# Fitting a nanobody to a UPF0033 domain

How can a binder cover a nonpolar patch that has charged side chains close around it? That is the problem posed by this site on a UPF0033 domain-containing protein from Sutterellaceae, where proline, valine and leucines lie among lysines, arginine and aspartate.

Target sequence: MLDLRGMACPLPVLRTKKALAKKAAGDVVEVLTDDPHAVPDIRLFCEQSGHILVAQEMQADGKTTKHVVKHRP

Starting nanobody (VHH): QVQLVESGGGLVQAGGSLRLSCAASGRTSSIDVMGWFRQAPGKERESVAAIILDIGQTHYADSVKGRFTISRDNSKNTVYLQMNSLKPEDTAVYYCAAIEDNEGRPVEENYYWGQGTQVTVSS

Modelled complex:
Amino acid sequence: MLDLRGMACPLPVLRTKKALAKKAAGDVVEVLTDDPHAVPDIRLFCEQSGHILVAQEMQADGKTTKHVVKHRP
Amino acid sequence: QVQLVESGGGLVQAGGSLRLSCAASGRTSSIDVMGWFRQAPGKERESVAAIILDIGQTHYADSVKGRFTISRDNSKNTVYLQMNSLKPEDTAVYYCAAIEDNEGRPVEENYYWGQGTQVTVSS
């Protein structure tokens, strides 16, 4: 679980990228963000990099999004 | 360790264009992000645009999206901000910023700032 709450764009994408670089194909990284721009930004990053965006789920606090990203094959 | 030098600011009529440049020097190999912030009188400094240097992914404030474009040169030590369709509300001091993202220190210590360049848009 990578907690990136309190970070504004583009830091959520940058930190997500660095976390995935340490993973193997098929590994999953879960990321927490509270910057609304992180949602489209992480989606774009996954589209461009080939990593699989499994889910983006608003959490119970109504502010936090959990991103589930699977390392590309 | 890192110095940032902005250029390209000035006075321009509404609807006009300006191109800002920011050159990084010193220990630049660990810079992850370069971008632009601005601060108008009596307002807080706000993010304008940023680019993640190795992958080229760009980010923009909603107020400038479609009008401003951030880009980088081949060395990835210089970034540009092309500002088109300028409005009086774009008037501000524009600051270049660089981020060396180090997880072992407070986030604010990851930022390097330029001295700022004034952009004034008259109508």
């Amino acid at each position: 679980m990578l907690d990136l709450r309190g970070m504004a764009c583009p830091l959520p994408v940058l930190r997500t990228k660095k976390a995935l670089a340490k993973k193997a194909a098929g590994d999953v990284v879960e990321v927490l963000t509270d910057d609304p721009h992180a949602v489209p930004d992480i989606r774009l990053f996954c589209e461009q990099s080939g990593h699989i965006l499994v889910a983006q789920e608003m959490q119970a606090d109504g502010k936090t999004t959990k991103h589930v990203v699977k390392h590309r094959p | 360790q890192v110095q940032l030098v902005e250029s390209g600011g000035g006075l321009v009529q509404a609807g006009g264009s300006l191109r800002l440049s920011c050159a990084a020097s010193g220990r630049t190999s660990s810079i992850d992000v370069m971008g632009w912030f601005r601060q108008a009188p009596g307002k807080e400094r706000e993010s304008v645009a940023a680019i993640i240097l190795d992958i080229g992914q760009t980010h923009y404030a909603d107020s400038v999206k479609g009008r401003f474009t951030i880009s980088r040169d081949n060395s990835k030590n210089t970034v540009y901000l092309q500002m088109n369709s300028l409005k009086p509300e774009d008037t501000a001091v524009y600051y270049c910023a660089a981020i060396e993202d180090n997880e072992g220190r407070p986030v604010e210590e990851n930022y390097y700032w330029g001295q700022g360049t004034q952009v004034t848009v008259s109508s």

All structures and binding effects here come from computation, not experiment. Residues are numbered sequentially along each chain, without an antibody scheme. Each step edits the binder's parent sequence, the best design so far.

## CDR1 and CDR3 beside the target's leucines

Problem 1: Is D32L+Y111R expected to keep, gain or lose binding?

Solution: It is likely to lose a great deal. Binder L32 still touches target L14 but cannot keep the aspartate's salt bridge to K18, and R111 loses the tyrosine's faint contact with target L11. Binder D101 also gives up its packing and its backbone hydrogen bond. The parent sequence stays.

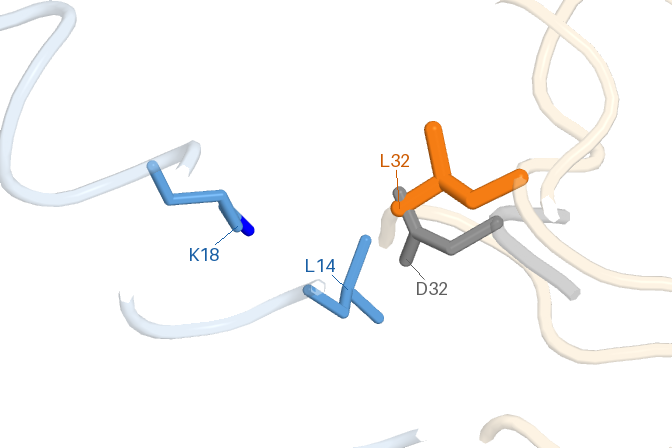
D32L beside target L14 and K18, with the old side chain gray, the new one orange and the target's residues blue. The close-ups each come from a single predicted structure, whose polar contacts are dashed; the description keeps to bonds found in a majority of the models.

Problem 2: Should I worry that I99F+N102D might wreck binding?

Solution: No, it is predicted to enhance it. Binder I99 reaches only target L11, whereas the broader phenylalanine ring covers L14 too, plausibly burying more nonpolar surface. Binder position 102 stops grazing target R15, and binder D32 loses its salt bridge. Neither edit is tested alone, and both enter the parent sequence.

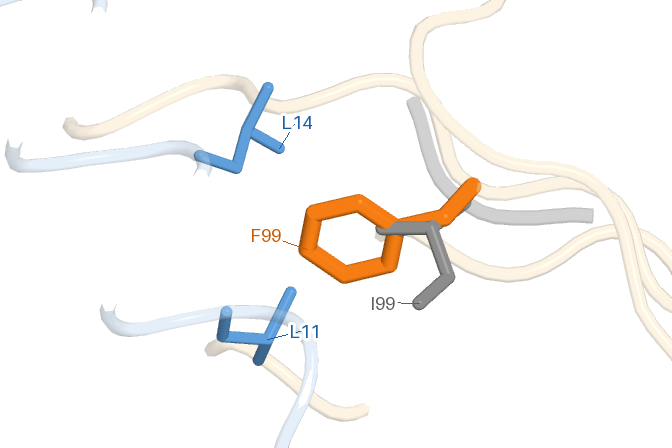
I99F with target L11 and L14.

## CDR2 and the nonpolar patch

Problem 3: Does I52T+Y111S reduce affinity for the target?

Solution: Yes, predicted affinity falls sharply. Binder I52 spans target P10, V13 and L14, while the smaller, more polar threonine keeps only L14. Binder position 111 loses its light touch on target L11, and the nanobody docks differently. Both edits are dropped.

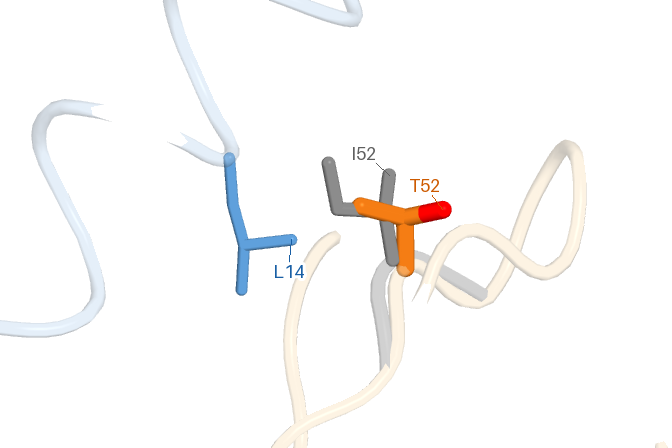
I52T beside target L14, with the old binder laid onto the new pose.

Problem 4: How does I55V+F99L affect affinity?

Solution: Computed affinity decreases. Binder I55 rests against target K17 and F45, but valine only brushes K17. Binder L99 holds target L11 and releases L14. Both side chains shrink, and gains elsewhere, including a restored salt bridge from binder D32, apparently fail to compensate.

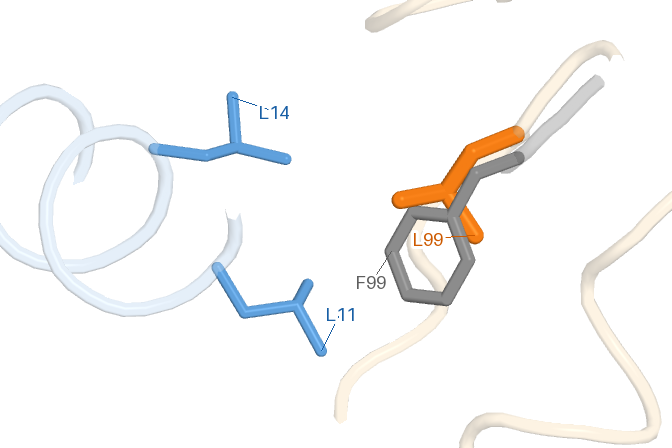
F99L with target L11 and L14.

Problem 5: Does I52W+V107L weaken the interaction?

Solution: Yes, the modelled interaction weakens. Binder W52 keeps the isoleucine's partners and adds target C9 and a hydrogen bond to the P10 backbone, while binder L107 settles against target L11. However, binder A50 loses target P10 and binder D101 loses target L14. The extra bulk may displace its neighbours, so added contacts need not help.

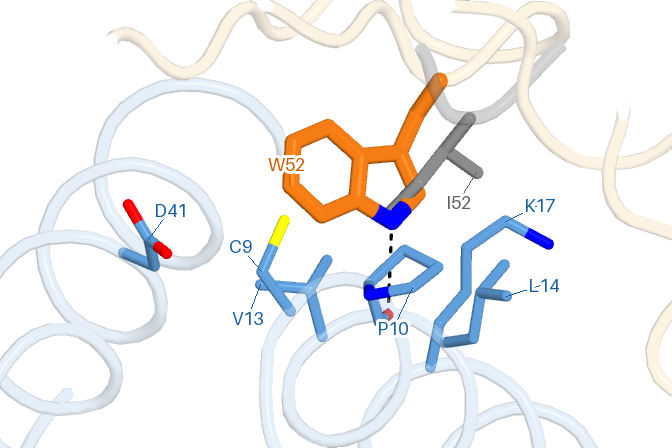
I52W among target C9, P10, V13 and L14.

## CDR3 and the basic helix

Problem 6: Should D32L+D101R go into the affinity-maturation round?

Solution: No, it is predicted to undermine binding severely. In the parent sequence, binder D32 touches target L14, and binder D101 forms salt bridges with target R15 and K18. The variant cannot be placed reliably, perhaps because arginine brings positive charge to an already positive surface.

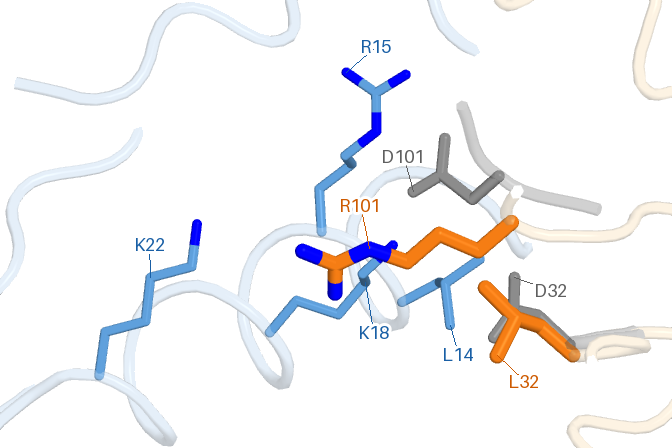
D32L+D101R laid onto the earlier design's pose, near target L14, R15, K18 and K22.

Problem 7: Would D101Y+Y111L keep, gain or lose binding?

Solution: A large loss is expected. Binder Y101 lies against target R15 and K18 and hydrogen-bonds to R15, but a neutral ring cannot replace the aspartate's salt bridges. Binder L111 has no lasting contact. New bridges from binder D32 and E103 to target K18 and K22, respectively, do not rescue the pair.

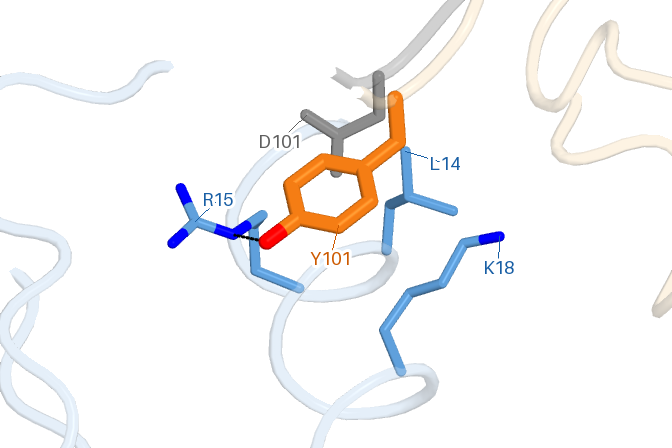
D101Y with target L14, R15 and K18.

Problem 8: I'm worried D101Y+V107W might wreck binding. Should I be?

Solution: Yes, binding is predicted to worsen greatly. Binder W107 leans on target L11, which valine only skims, but position 101 again loses its salt bridges. Similar outcomes with different companion edits point toward D101Y, without isolating it.

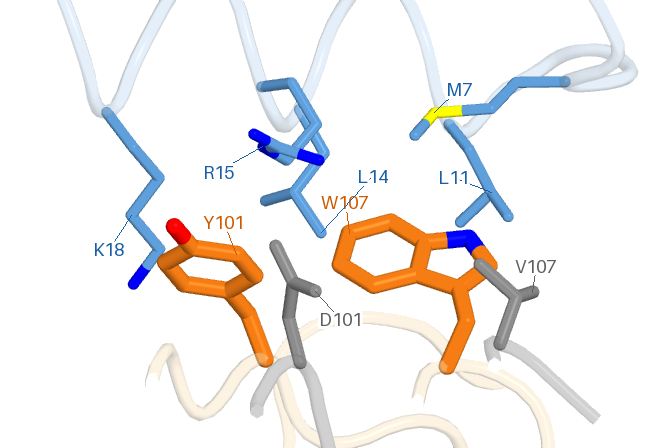
D101Y+V107W with target M7, L11, L14, R15 and K18.

## Around the target's proline loop and adjoining helices

Problem 9: Does Q57V+V107W lower the binder's affinity?

Solution: Yes, computed affinity drops steeply. Binder Q57 hydrogen-bonds to the backbone of target D41 and lies against L44 and F45, all of which valine gives up. Binder W107 reaches target G6, M7 and L11, but binder V33 leaves target P10 and binder D101 loses its backbone hydrogen bond.

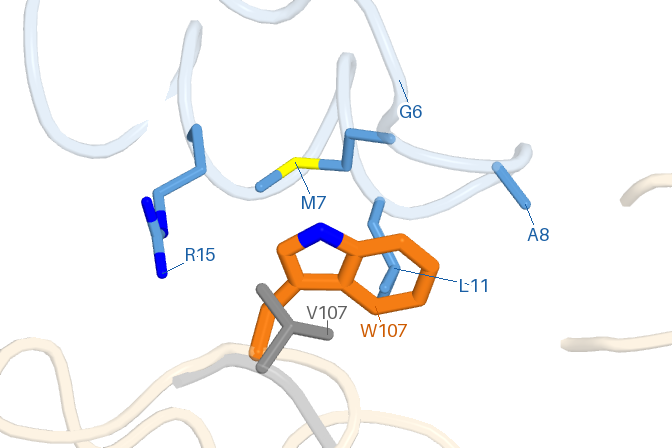
V107W near target G6, M7, A8, L11 and R15.

Problem 10: What does D32G+H59S do to affinity?

Solution: It has no discernible predicted effect. Binder G32 scarcely reaches target L14. Binder H59 contacts target C9, P10 and D41, hydrogen-bonding to the last, whereas serine merely grazes them. These contacts appear dispensable here, but the edits are not carried forward.

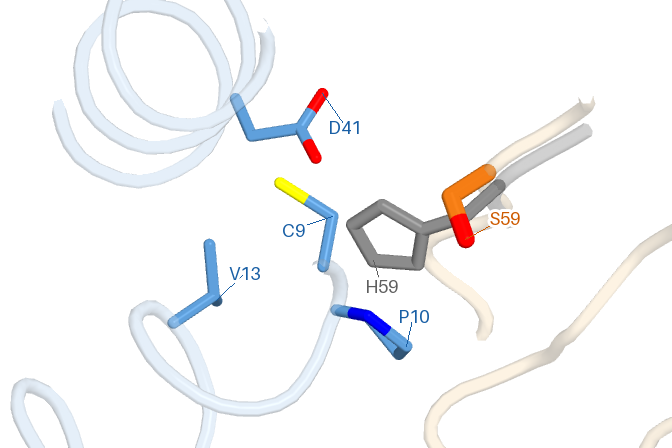
H59S with target C9, P10, V13 and D41.

Problem 11: Does V33I+E100V weaken the interaction with the target?

Solution: No, the modelled interaction tightens. With one more carbon, binder I33 keeps target P10 and also reaches L14. Binder position 100 has no stable target contact before or after, though removing its charge could matter indirectly. Fuller packing is a plausible reason, but the credit belongs to the pair, and both join the parent sequence.

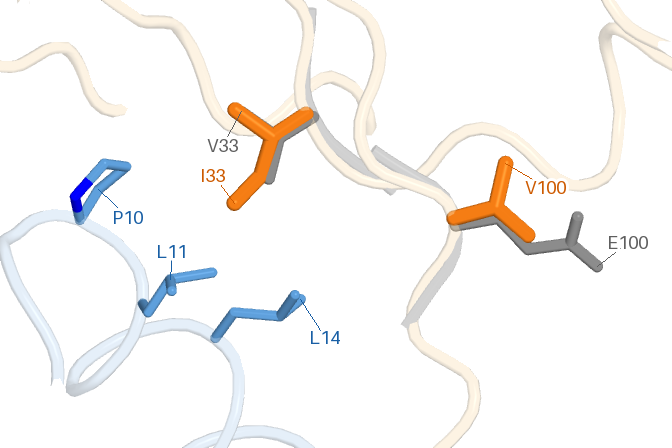
V33I+E100V with target P10, L11 and L14.

Problem 12: Does I52R+H59Q belong in the affinity-maturation round?

Solution: No, predicted binding suffers badly. Binder I52 covers target P10, V13 and L14, and in this parent sequence H59 meets target C9, P10 and H37. The variant has no dependable placement, possibly because arginine's charge is costly to bury on a nonpolar patch.

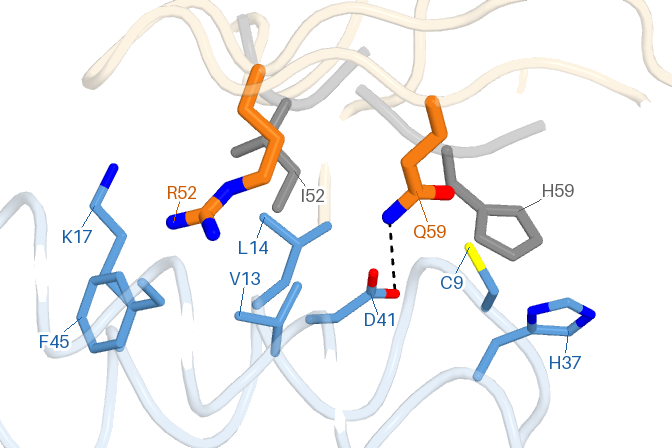
I52R+H59Q near target C9, V13, L14, K17, H37 and D41.

Problem 13: Is I55W+Q57D likely to keep, gain or lose binding?

Solution: It is expected to lose heavily. Binder position 55 trades target K17 and F45 for K18 and A21, and the shorter D57 loses the glutamine's hold on target D41 and L44. The nanobody shifts, taking its I33 and A50 off target P10. New salt bridges from binder D32 seem a poor exchange.

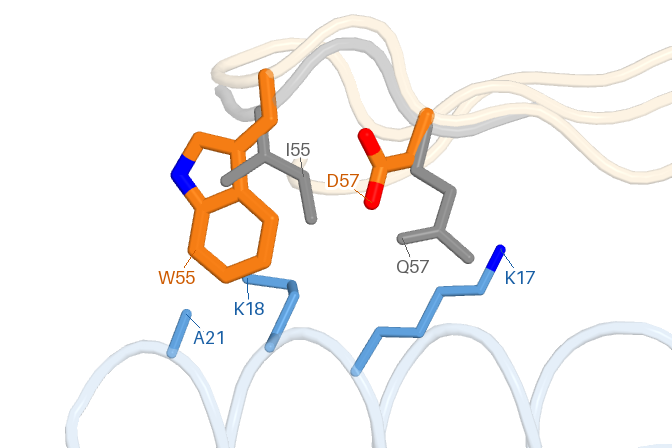
I55W+Q57D near target K17, K18 and A21, with the old binder laid onto the new pose.

## The polar borders of the site

Problem 14: Is there reason to fear that Q57W+D101L harms binding?

Solution: Yes, binding is predicted to be far worse. Binder W57 spreads over target C9, P10, V13, D41 and F45 but lacks the glutamine's hydrogen bond. Binder L101 touches target L14, R15 and K18 without salt bridges, and binder I52 and H59 leave target P10. The new packing apparently cannot repay these losses.

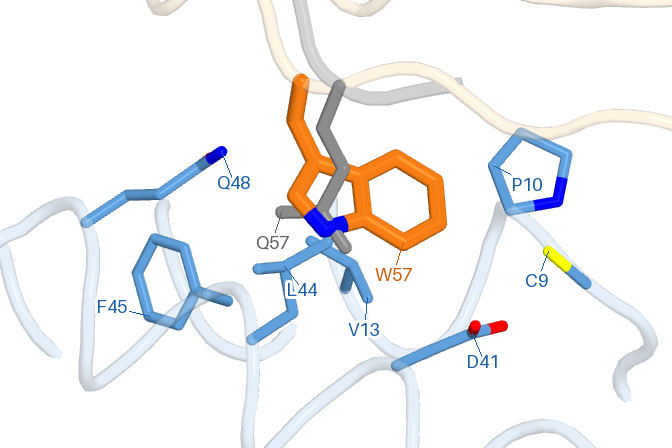
Q57W among target C9, P10, V13, D41 and F45.

Problem 15: Does D54E+I55V reduce affinity?

Solution: Yes, modelled affinity decreases greatly. Binder E54 preserves the salt bridge to target K17, but binder position 55 loses target F45 and binder I52 loses target L14. The loss of F45 echoes step 4, though the contacts do not fully explain so large a drop from such conservative edits.

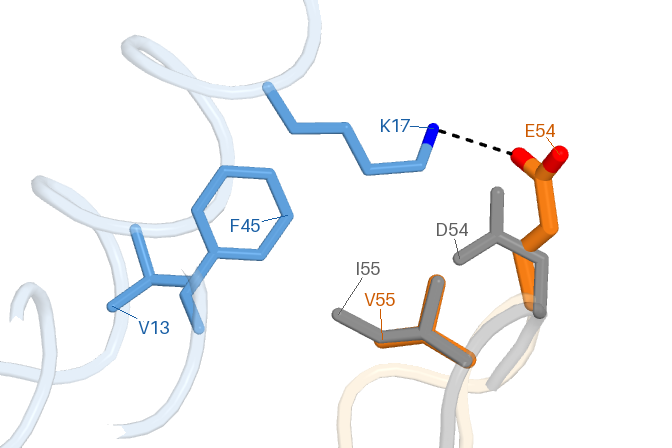
D54E+I55V with target V13, K17 and F45.

Problem 16: What is the effect of I52D+D54G on affinity?

Solution: Predicted affinity plunges, and no trustworthy pose emerges. Aspartate puts charge where binder I52 covers nonpolar surface, and glycine removes the binder carboxylate paired with target K17. Either could be responsible.

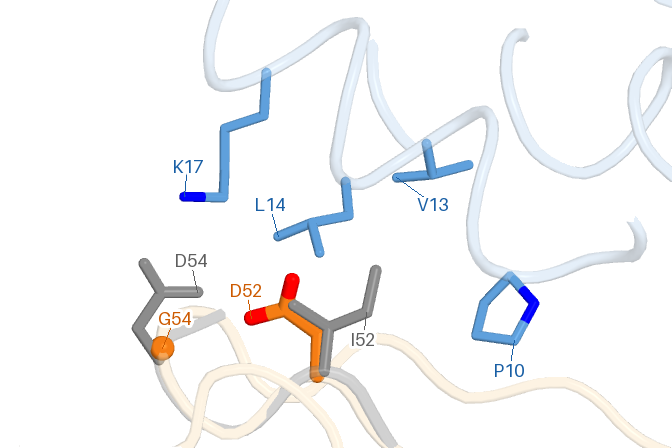
I52D+D54G laid onto the earlier design's pose, near target P10, V13, L14 and K17.

Problem 17: Does Q57W+D101T loosen the interaction?

Solution: Yes, the computed interaction is much weaker. The pose is too uncertain to assign contacts. Threonine cannot reproduce the charge pairing of binder D101 with target R15 and K18, and tryptophan may again forfeit the hydrogen bond to target D41.

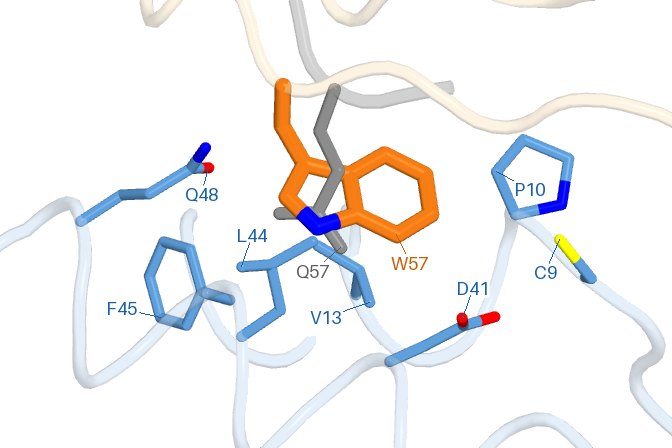
Q57W near target C9, P10, D41, L44 and F45.

Problem 18: Should D32K+D101G be taken into affinity maturation?

Solution: No, it is expected to damage binding severely. Glycine removes the binder's acid between target R15 and K18, while lysine replaces another acid nearby. Repulsion is a reasonable inference, but the variant has no reliable pose to confirm it. The parent sequence stands.

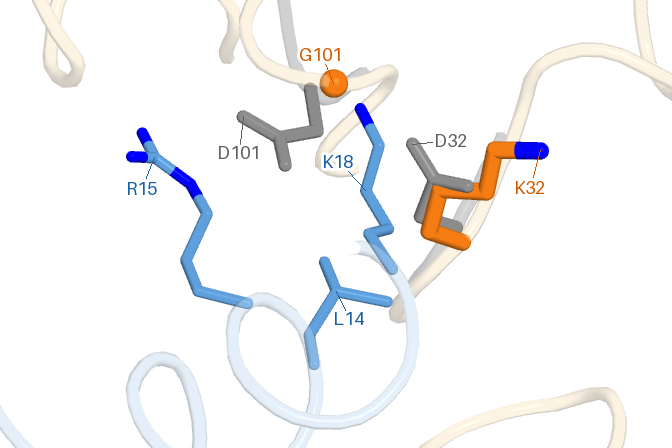
D32K+D101G with target L14, R15 and K18.

## The whole interface

The best design carries V33I+I99F+E100V+N102D, from steps 2 and 11. It is predicted to bind far better than the start, with a confidently modelled interface.

Final sequence: QVQLVESGGGLVQAGGSLRLSCAASGRTSSIDIMGWFRQAPGKERESVAAIILDIGQTHYADSVKGRFTISRDNSKNTVYLQMNSLKPEDTAVYYCAAFVDDEGRPVEENYYWGQGTQVTVSS

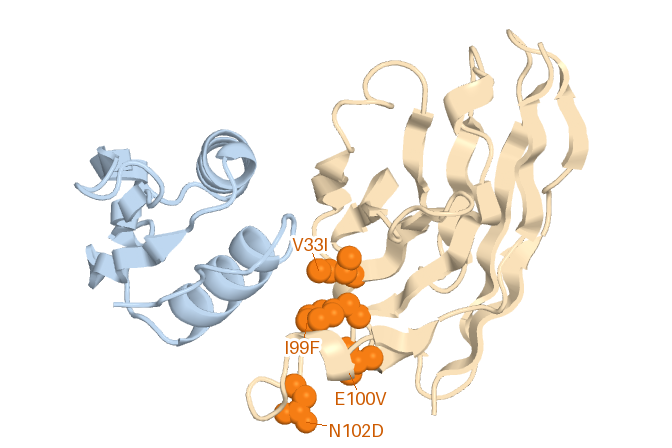
The final complex, with the target pale blue, the binder pale orange and the side chains that differ from the start as orange spheres.

The predictions favor a closely fitted nonpolar centre over target P10, L11, V13 and L14, supplied by binder I33, A50, I52 and F99. Modest enlargement at binder positions 33 and 99 accompanies the gains, although paired edits leave individual credit uncertain. Binder position 52 seems to suit a medium-sized hydrophobic side chain, and position 55 one that reaches target F45, as isoleucine does.

Around that centre, they favor acids facing the target's bases: binder D54 at target K17, and especially binder D101 at target R15 and K18, supported by binder E103. Every variant that replaces D101 fares far worse. So does every variant that replaces binder Q57, whose neutral amide can donate a hydrogen bond to the target's D41 backbone. Binder positions 32 and 59 appear to tolerate small residues.

The predictions argue against polar, charged or very bulky residues at binder position 52, against shortening 55 and 99 together, against positive charge facing the target's basic helix, and against trading the polar contacts of binder Q57 and D101 for extra packing.